# Substitutions in an antibody against glycyl-tRNA synthetase subunit alpha

Our target was a Bacteroidota protein annotated as glycyl-tRNA synthetase subunit alpha, possibly just one domain of it. The site combined strands and loops, rich in tyrosines and dotted with charges of both signs.

Target sequence: MDFKKTFLFFSFLAYCTFQAQTLNLYGGADQDQYLGCLNCDTFDKNSIWNKYSDYGNVYSSKSIWNTYGNYGSSYSTYSPWSSYASYPPVIVDQDGNFFGFLTLNTYKSERSELELAHILCKYHEDIKTDINGWYEKLFR

The binder was an antibody Fv, numbered here sequentially along each chain.

Starting design: VH: QVQLVQSGAEVKKPGASVKVSCKASGYTSTNNVIHWVRQAPGQGLEWMGWIAYNDGETKYAPRLQDRVTMTRDTSTSTVYMELSSLRSEDTAVYYCARKQSVSDMYWGQGTTVTVSS VL: DVVMTQSPLSLPVTLGQPASISCKSSQSRLDDDQADIINWFQQRPGQSPRRLIYWVSRRASGVPDRFSGSGSGTDFTLKISRVEAEDVGVYYCMQSLDGVNTFGQGTRLEIK

Computed backbone of the complex, before any changes:
């Protein structure tokens, strides 16, 4: 599958509806902790792909890349990377449309069917070691 | 079908504490958050806090955080809300509400707590 | 602290006509790094509340499509396209911000 072509096509369709679709991640037990933008560029303060942002920094408590944090540990009930998490994060766009849970738990009801979500789940261990390289691979 | 059944009405004196229970009947998952909301007579809704059933994490409304405690007992599928140092303005109907999914939220029948001397 | 201000507080509506309820937040999530988390609840006379709308505009399960939510920034609206007798009750907005939930004061909808 050509990830660049597929994702670019989705992004252009969202743009044709007046504004590019922004896919936001929310976590925590009540799903109100902002965890960043999944499809923003590497300079955006909200981007999980900005290694200097609260959401892309591997040491930040709000980062899904922080293996010792609530949102990035494979053992945390709040992490997308825990196969048995009780409170995995949700994907919601800027208009409030729900795109499912970001989770390794393939049995989770309403698990996201977004291609980007599946890519993140499949490659999260590799992505966190080379965030910029993976951004270029997925969005260019 | 899941039902939330709350404990019965309580009459308390100022300065006492009250502990209201909220039990899920039937089979339920453990992956939920329970909110507590109260409503004084003739008044609107006031959010009190929530408890994450699976790990016991809590968040309390700032105005109540010094007086409210939420706990759970996973062996009986029950959550509790305790409010201490009661005052007459704590007279209200107390609701539990279970957030089970993004869209699904179930409410208990309410528990009337009356604080009078 | 967030303050949620609803308008109007009392809303008499002719059966079959539209109704609109406004909710204004003292703080906007769009000025922070977070999207808006706005819920709308209905409380019919003598009943427990129920959720109508979550994430500003998404209808909860079983909520008729005559209910819709919209808004951004500090201004949010619940609309009922055609009021039915069963819609009588009090409507509340609620904002979630930094783990704290704040209700508006409520809007009482009546059939005139």
């Amino acid at each position: 599958m050509d990830f660049k072509k597929t994702f670019l096509f989705f992004s252009f369709l969202a743009y044709c509806t007046f504004q590019a679709q922004t896919l936001n991640l929310y976590g925590g037990a009540d799903q109100d902790q902002y965890l960043g933008c999944l499809n923003c560029d590497t300079f955006d303060k909200n981007s999980i792909w900005n290694k200097y942002s609260d959401y892309g920094n591997v040491y930040s408590s709000k980062s899904i890349w922080n293996t010792y944090g609530n949102y990035g540990s494979s053992y945390s009930t709040y992490s997308p990377w825990s196969s048995y998490a009780s409170y995995p994060p949700v994907i919601v766009d800027q208009d409030g449309n729900f795109f499912g849970f970001l989770t390794l738990n393939t049995y989770k009801s309403e698990r996201s069917e977004l291609e980007l979500a599946h890519i993140l789940c499949k490659y999260h261990e590799d992505i966190k070691t080379d965030i910029n390289g993976w951004y270029e691979k997925l969005f260019r | 079908q899941v039902q939330l059944v709350q404990s019965g009405a309580e009459v308390k004196k100022p300065g006492a504490s009250v502990k209201v229970s909220c039990k899920a009947s039937g089979y339920t998952s453990t992956n939920n958050v329970i909110h507590w909301v109260r409503q004084a007579p003739g008044q609107g809704l006031e959010w009190m806090g929530w408890i994450a059933y699976n790990d016991g994490e809590t968040k309390y409304a700032p105005r109540l955080q010094d007086r409210v405690t939420m706990t759970r007992d996973t062996s009986t599928s029950t959550v509790y809300m305790e409010l201490s140092s009661l005052r007459s303005e704590d007279t209200a109907v107390y609701y539990c509400a279970r957030k089970q999914s993004v869209s699904d939220m179930y409410w208990g029948q309410g528990t009337t707590v009356t604080v009078s001397s | 602290d967030v303050v949620m201000t609803q308008s109007p507080l009392s809303l008499p509506v002719t059966l079959g006509q539209p109704a609109s309820i406004s909710c204004k937040s003292s703080q906007s999530r769009l000025d922070d790094d977070q999207a808006d988390i706005i819920n709308w609840f209905q409380q019919r006379p003598g009943q427990s509340p129920r959720r109508l709308i979550y994430w500003v505009s998404r209808r909860a399960s079983g909520v008729p499509d005559r209910f819709s939510g919209s808004g951004s920034g500090t201004d949010f609206t619940l609309k009922i396209s055609r009021v039915e007798a069963e819609d009588v009750g009090v409507y509340y907005c609620m904002q979630s911000l930094d783990g704290v939930n704040t209700f508006g004061q409520g809007t009482r909808l009546e059939i005139k």

All the structures and binding effects that follow were computed, not measured. Each variant was made from the best design so far, which we will call the parent sequence.

## 1. Heavy N31D

The heavy N31D variant, set against the starting design, was a stronger predicted binder. In CDR-H1, the asparagine had hydrogen-bonded to target Ser86. Aspartate gave up that bond, still rested against the serine, and formed a salt bridge with target Lys108. The charge pair probably outweighed the losses, which included some light-chain contacts, and the substitution was kept.

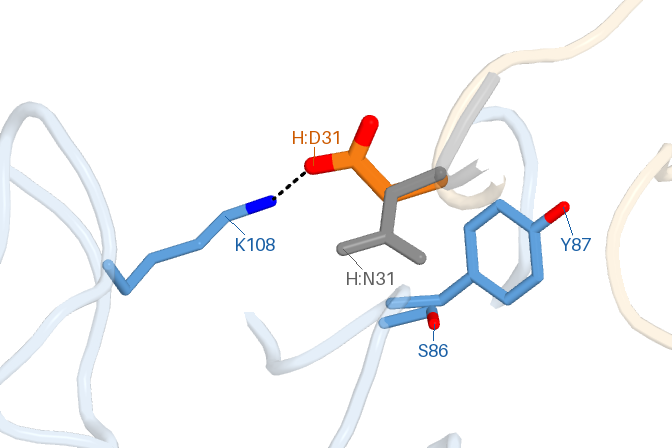
Heavy N31D, with the old side chain gray, the new one orange, and target Ser86, Tyr87 and Lys108 blue. Throughout, dashed lines are the polar contacts of just the one model drawn; the discussion ignores those that don't recur across predictions.

## 2. Heavy N54D

With heavy N54D, predicted binding moved upward. This CDR-H2 residue kept its packing against target Ser86 and Tyr87 and its backbone bond to the latter, while its other hydrogen bond switched from Ser86 to Thr77. Light Trp55 also regained contact with target Gly96. These small changes offered no clear explanation, but heavy Asp54 was carried forward.

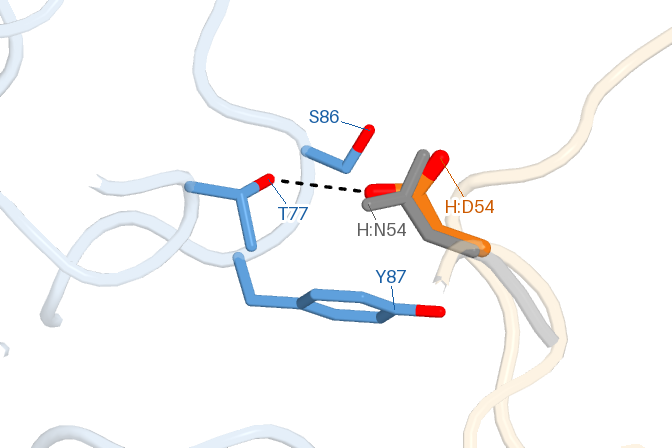
Heavy N54D beside target Thr77, Ser86 and Tyr87.

## 3. Heavy D55T/K99N

For heavy D55T/K99N, the computed consequence was a loss of binding. In CDR-H2, threonine preserved the hydrogen bond to target Tyr78 and added packing against Tyr78 and Tyr87. In CDR-H3, lysine had held target Asp30 by a salt bridge and a bond to its backbone, and had bonded to Gln31; asparagine only grazed Asp30. The missing charge was the likelier cause, though neither substitution was tested alone. Both were dropped.

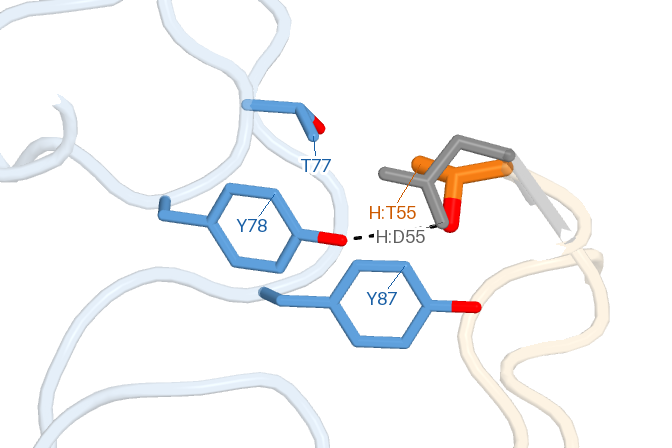
Heavy D55T with target Thr77, Tyr78 and Tyr87.

## 4. Light R58K

Light R58K, when placed in the parent sequence, left predicted binding about where it was. In CDR-L2, lysine retained arginine's positive charge and its hydrogen bond to target Asn97. Added packing against target Gly96 and Asn97 brought no evident benefit, and the parent sequence stood.

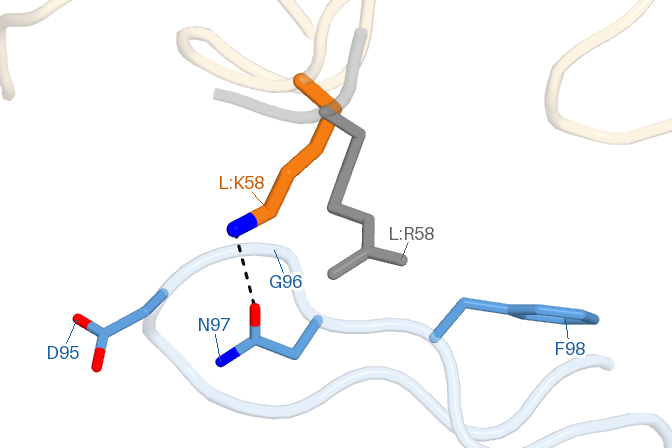
Light R58K alongside target Asp95, Gly96, Asn97 and Phe98.

## 5. Heavy D31M

Modelled affinity after heavy D31M stood below that of the parent sequence. Aspartate had touched target Ser86 and paired with Lys108, whereas the uncharged methionine found no lasting partner. This again suggested that the charge mattered, and aspartate stayed.

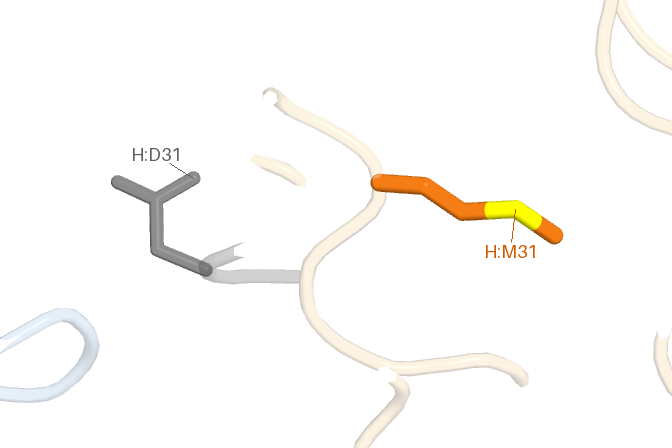
Heavy D31M, with the old binder laid onto the new pose and no target residue near enough to draw.

## 6. Heavy H35R

The heavy H35R variant was predicted to be a far weaker binder than the parent sequence. In CDR-H1, histidine's hydrogen bond to target Asp30 became a salt bridge, which might sound attractive. But heavy Trp50 lost its contact with that aspartate, and heavy Asp31 lost its bridge to target Lys108. The longer arginine probably disturbed the surrounding fit, and it was discarded.

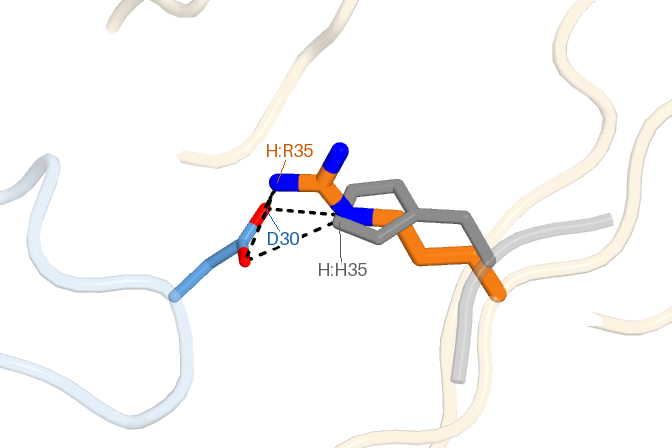
Heavy H35R with target Asp30.

## 7. Heavy D55V/light R58K

With heavy D55V/light R58K, the direction of predicted binding was upward. Valine surrendered the hydrogen bond to target Tyr78 and only brushed Thr77, Tyr78 and Tyr87, while lysine again lay against target Gly96 and Asn97. Since light R58K alone had been neutral, the gain pointed to valine or to the pairing. Perhaps it helped to remove a charge from beside two aromatic rings. Both substitutions entered the parent sequence.

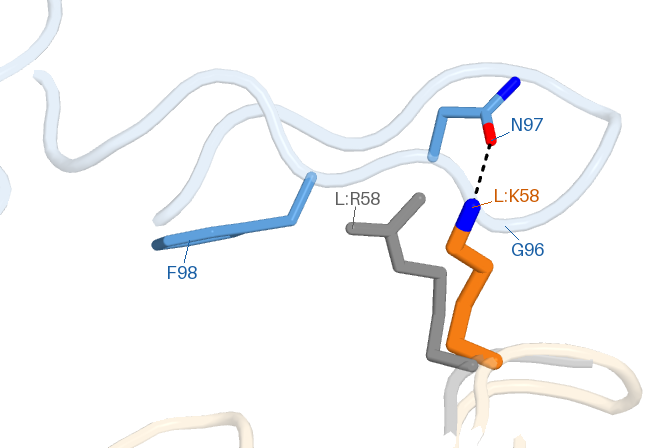
Light R58K next to target Gly96, Asn97 and Phe98.

## 8. Heavy N32F

Heavy N32F brought a predicted gain in complex formation. Before and after, this CDR-H1 position made just a backbone hydrogen bond to target Tyr87, so its own contacts did not explain the result. The effect may have been indirect, as new bonds joined light Lys58 to the backbone of target Asp95 and light Asn101 to target Asp30. Phenylalanine was kept.

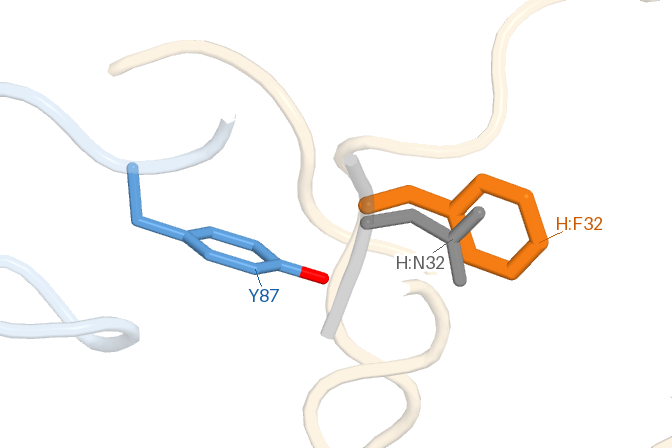
Heavy N32F beside target Tyr87.

## 9. Heavy V33A/K99S

Heavy V33A/K99S, placed in the parent sequence, shifted modelled binding sharply for the worse. In CDR-H1, alanine scarcely reached target Ala29, where valine had packed. Serine lost both of lysine's links to target Asp30. Shortening both side chains apparently loosened the hold on this loop, although their shares could not be separated. Neither was retained.

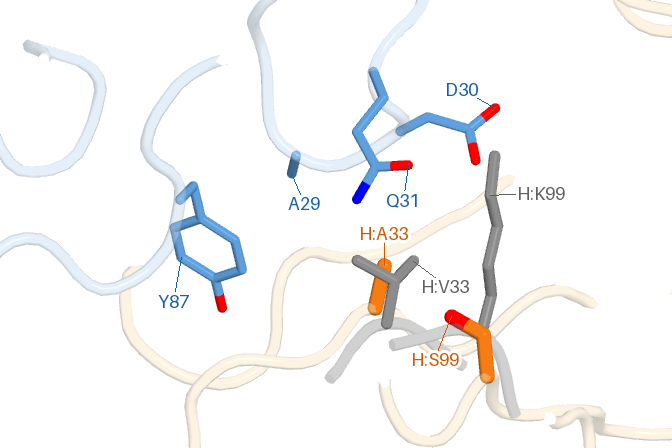
Heavy V33A/K99S with target Ala29, Asp30, Gln31 and Tyr87.

## 10. Heavy D31K

Expected affinity after heavy D31K fell far below that of the parent sequence. Contact with target Ser86 survived, but the salt bridge to Lys108 vanished, and CDR-L1 contacts rearranged. Placing two positive charges near each other plausibly cost more than neutral methionine had. Aspartate remained.

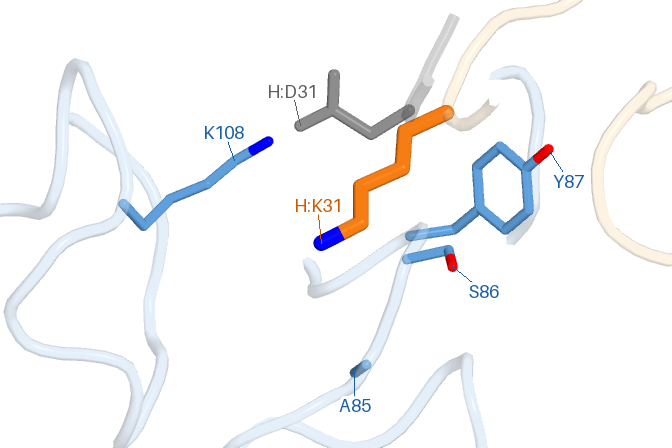
Heavy D31K among target Ala85, Ser86, Tyr87 and Lys108.

## 11. Heavy D31N/light D33N

The heavy D31N/light D33N variant, set against the parent sequence, was a weaker predicted binder. Heavy Asn31 bonded to the backbone of target Ser86 but lacked the bridge to Lys108. In CDR-L1, light Asn33 lost the bridge to target Lys45, and its backbone bond moved from target Asn46 to Asn24. Amides thus seemed poor stand-ins for these charges, though the light substitution was never isolated. The pair was set aside.

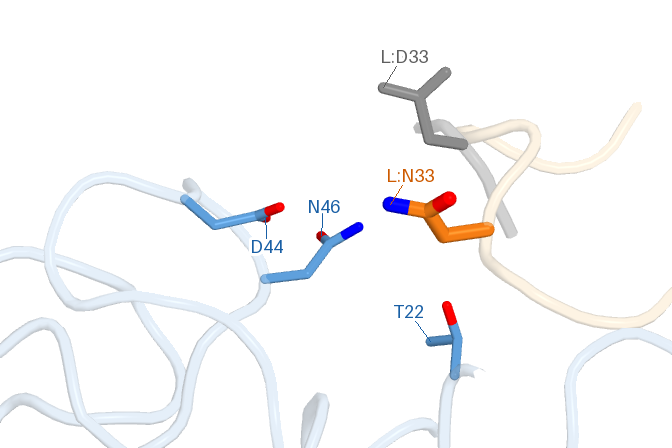
Light D33N with target Thr22, Asp44 and Asn46, the old binder laid onto the new pose.

## 12. Heavy S101L

With heavy S101L, computed binding went down. This CDR-H3 serine had hydrogen-bonded to target Glu110; leucine instead leaned against target Phe101 and Glu110. Covering a carboxylate without offering it a polar partner probably cost more than the packing returned, and serine stayed.

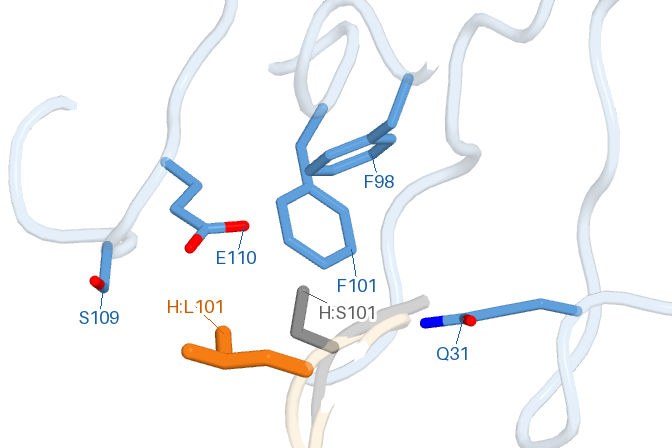
Heavy S101L with target Gln31, Phe98, Phe101, Ser109 and Glu110.

## 13. Light G99E

For light G99E, the predicted consequence for complex formation was a loss. The CDR-L3 glycine had made a backbone hydrogen bond to target Asp32, which glutamate hardly contacted. Repulsion between the acids, or the loss of glycine's backbone freedom, may have been responsible. The parent sequence was unchanged.

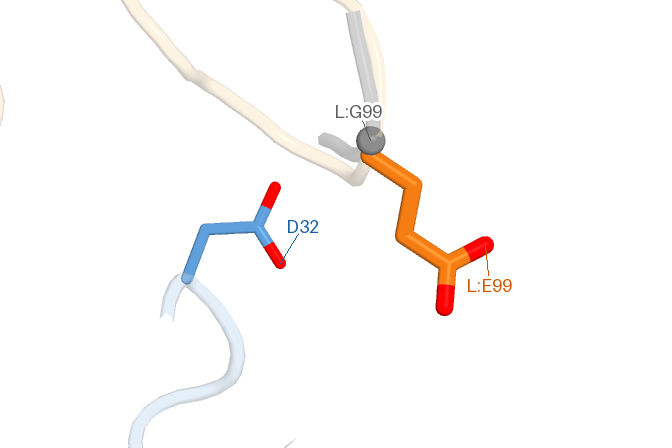
Light G99E next to target Asp32.

## 14. Heavy V55L

Heavy V55L, when placed in the parent sequence, shifted predicted binding unfavorably. By this stage valine had settled against target Tyr87, whereas leucine lay against Thr77 and Tyr78. Both side chains were hydrophobic, so the difference probably came from size and branching. Valine was retained.

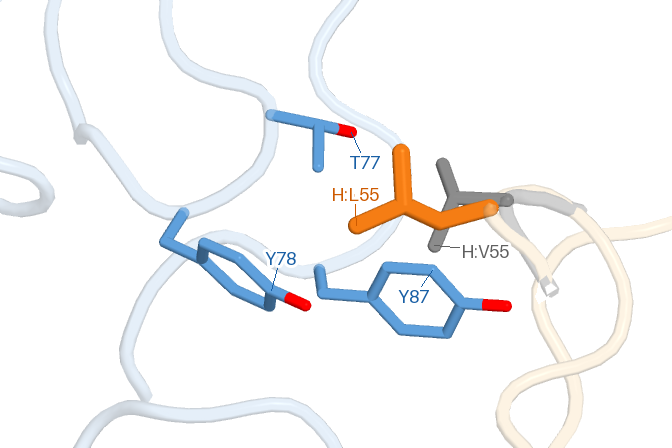
Heavy V55L beside target Thr77, Tyr78 and Tyr87.

## What the predictions favored

The best design overall was variant 8, carrying heavy N31D/N32F/N54D/D55V and light R58K. It was predicted to bind far better than the start, and its interface was modelled with confidence.

Final design: VH: QVQLVQSGAEVKKPGASVKVSCKASGYTSTDFVIHWVRQAPGQGLEWMGWIAYDVGETKYAPRLQDRVTMTRDTSTSTVYMELSSLRSEDTAVYYCARKQSVSDMYWGQGTTVTVSS VL: DVVMTQSPLSLPVTLGQPASISCKSSQSRLDDDQADIINWFQQRPGQSPRRLIYWVSKRASGVPDRFSGSGSGTDFTLKISRVEAEDVGVYYCMQSLDGVNTFGQGTRLEIK

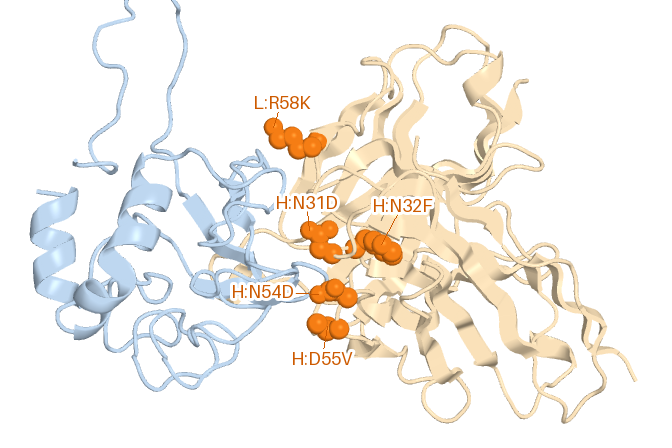
The whole final complex, with the target pale blue, the binder pale orange and side chains that differ from the start as orange spheres.

So what did this target want? The predictions favored well-placed complementary charges, most clearly heavy Asp31 facing target Lys108. Paired substitutions also suggested keeping heavy Lys99 against target Asp30, light Asp33 against target Lys45, and heavy Val33 over target Ala29.

Around target Ser86 and Tyr87, they favored aspartate at heavy 54, a compact valine at heavy 55 and, for less obvious reasons, phenylalanine at heavy 32. Elsewhere they preferred modest hydrogen-bonding partners: heavy His35 for target Asp30, heavy Ser101 for target Glu110, and the backbone of light Gly99 for target Asp32. Light 58 accepted either arginine or lysine.

The things to avoid, by these predictions, were a neutral or especially a positive residue at heavy 31, arginine at heavy 35, shortening heavy 33 and 99 together, leucine at heavy 55 or 101, and glutamate at light 99.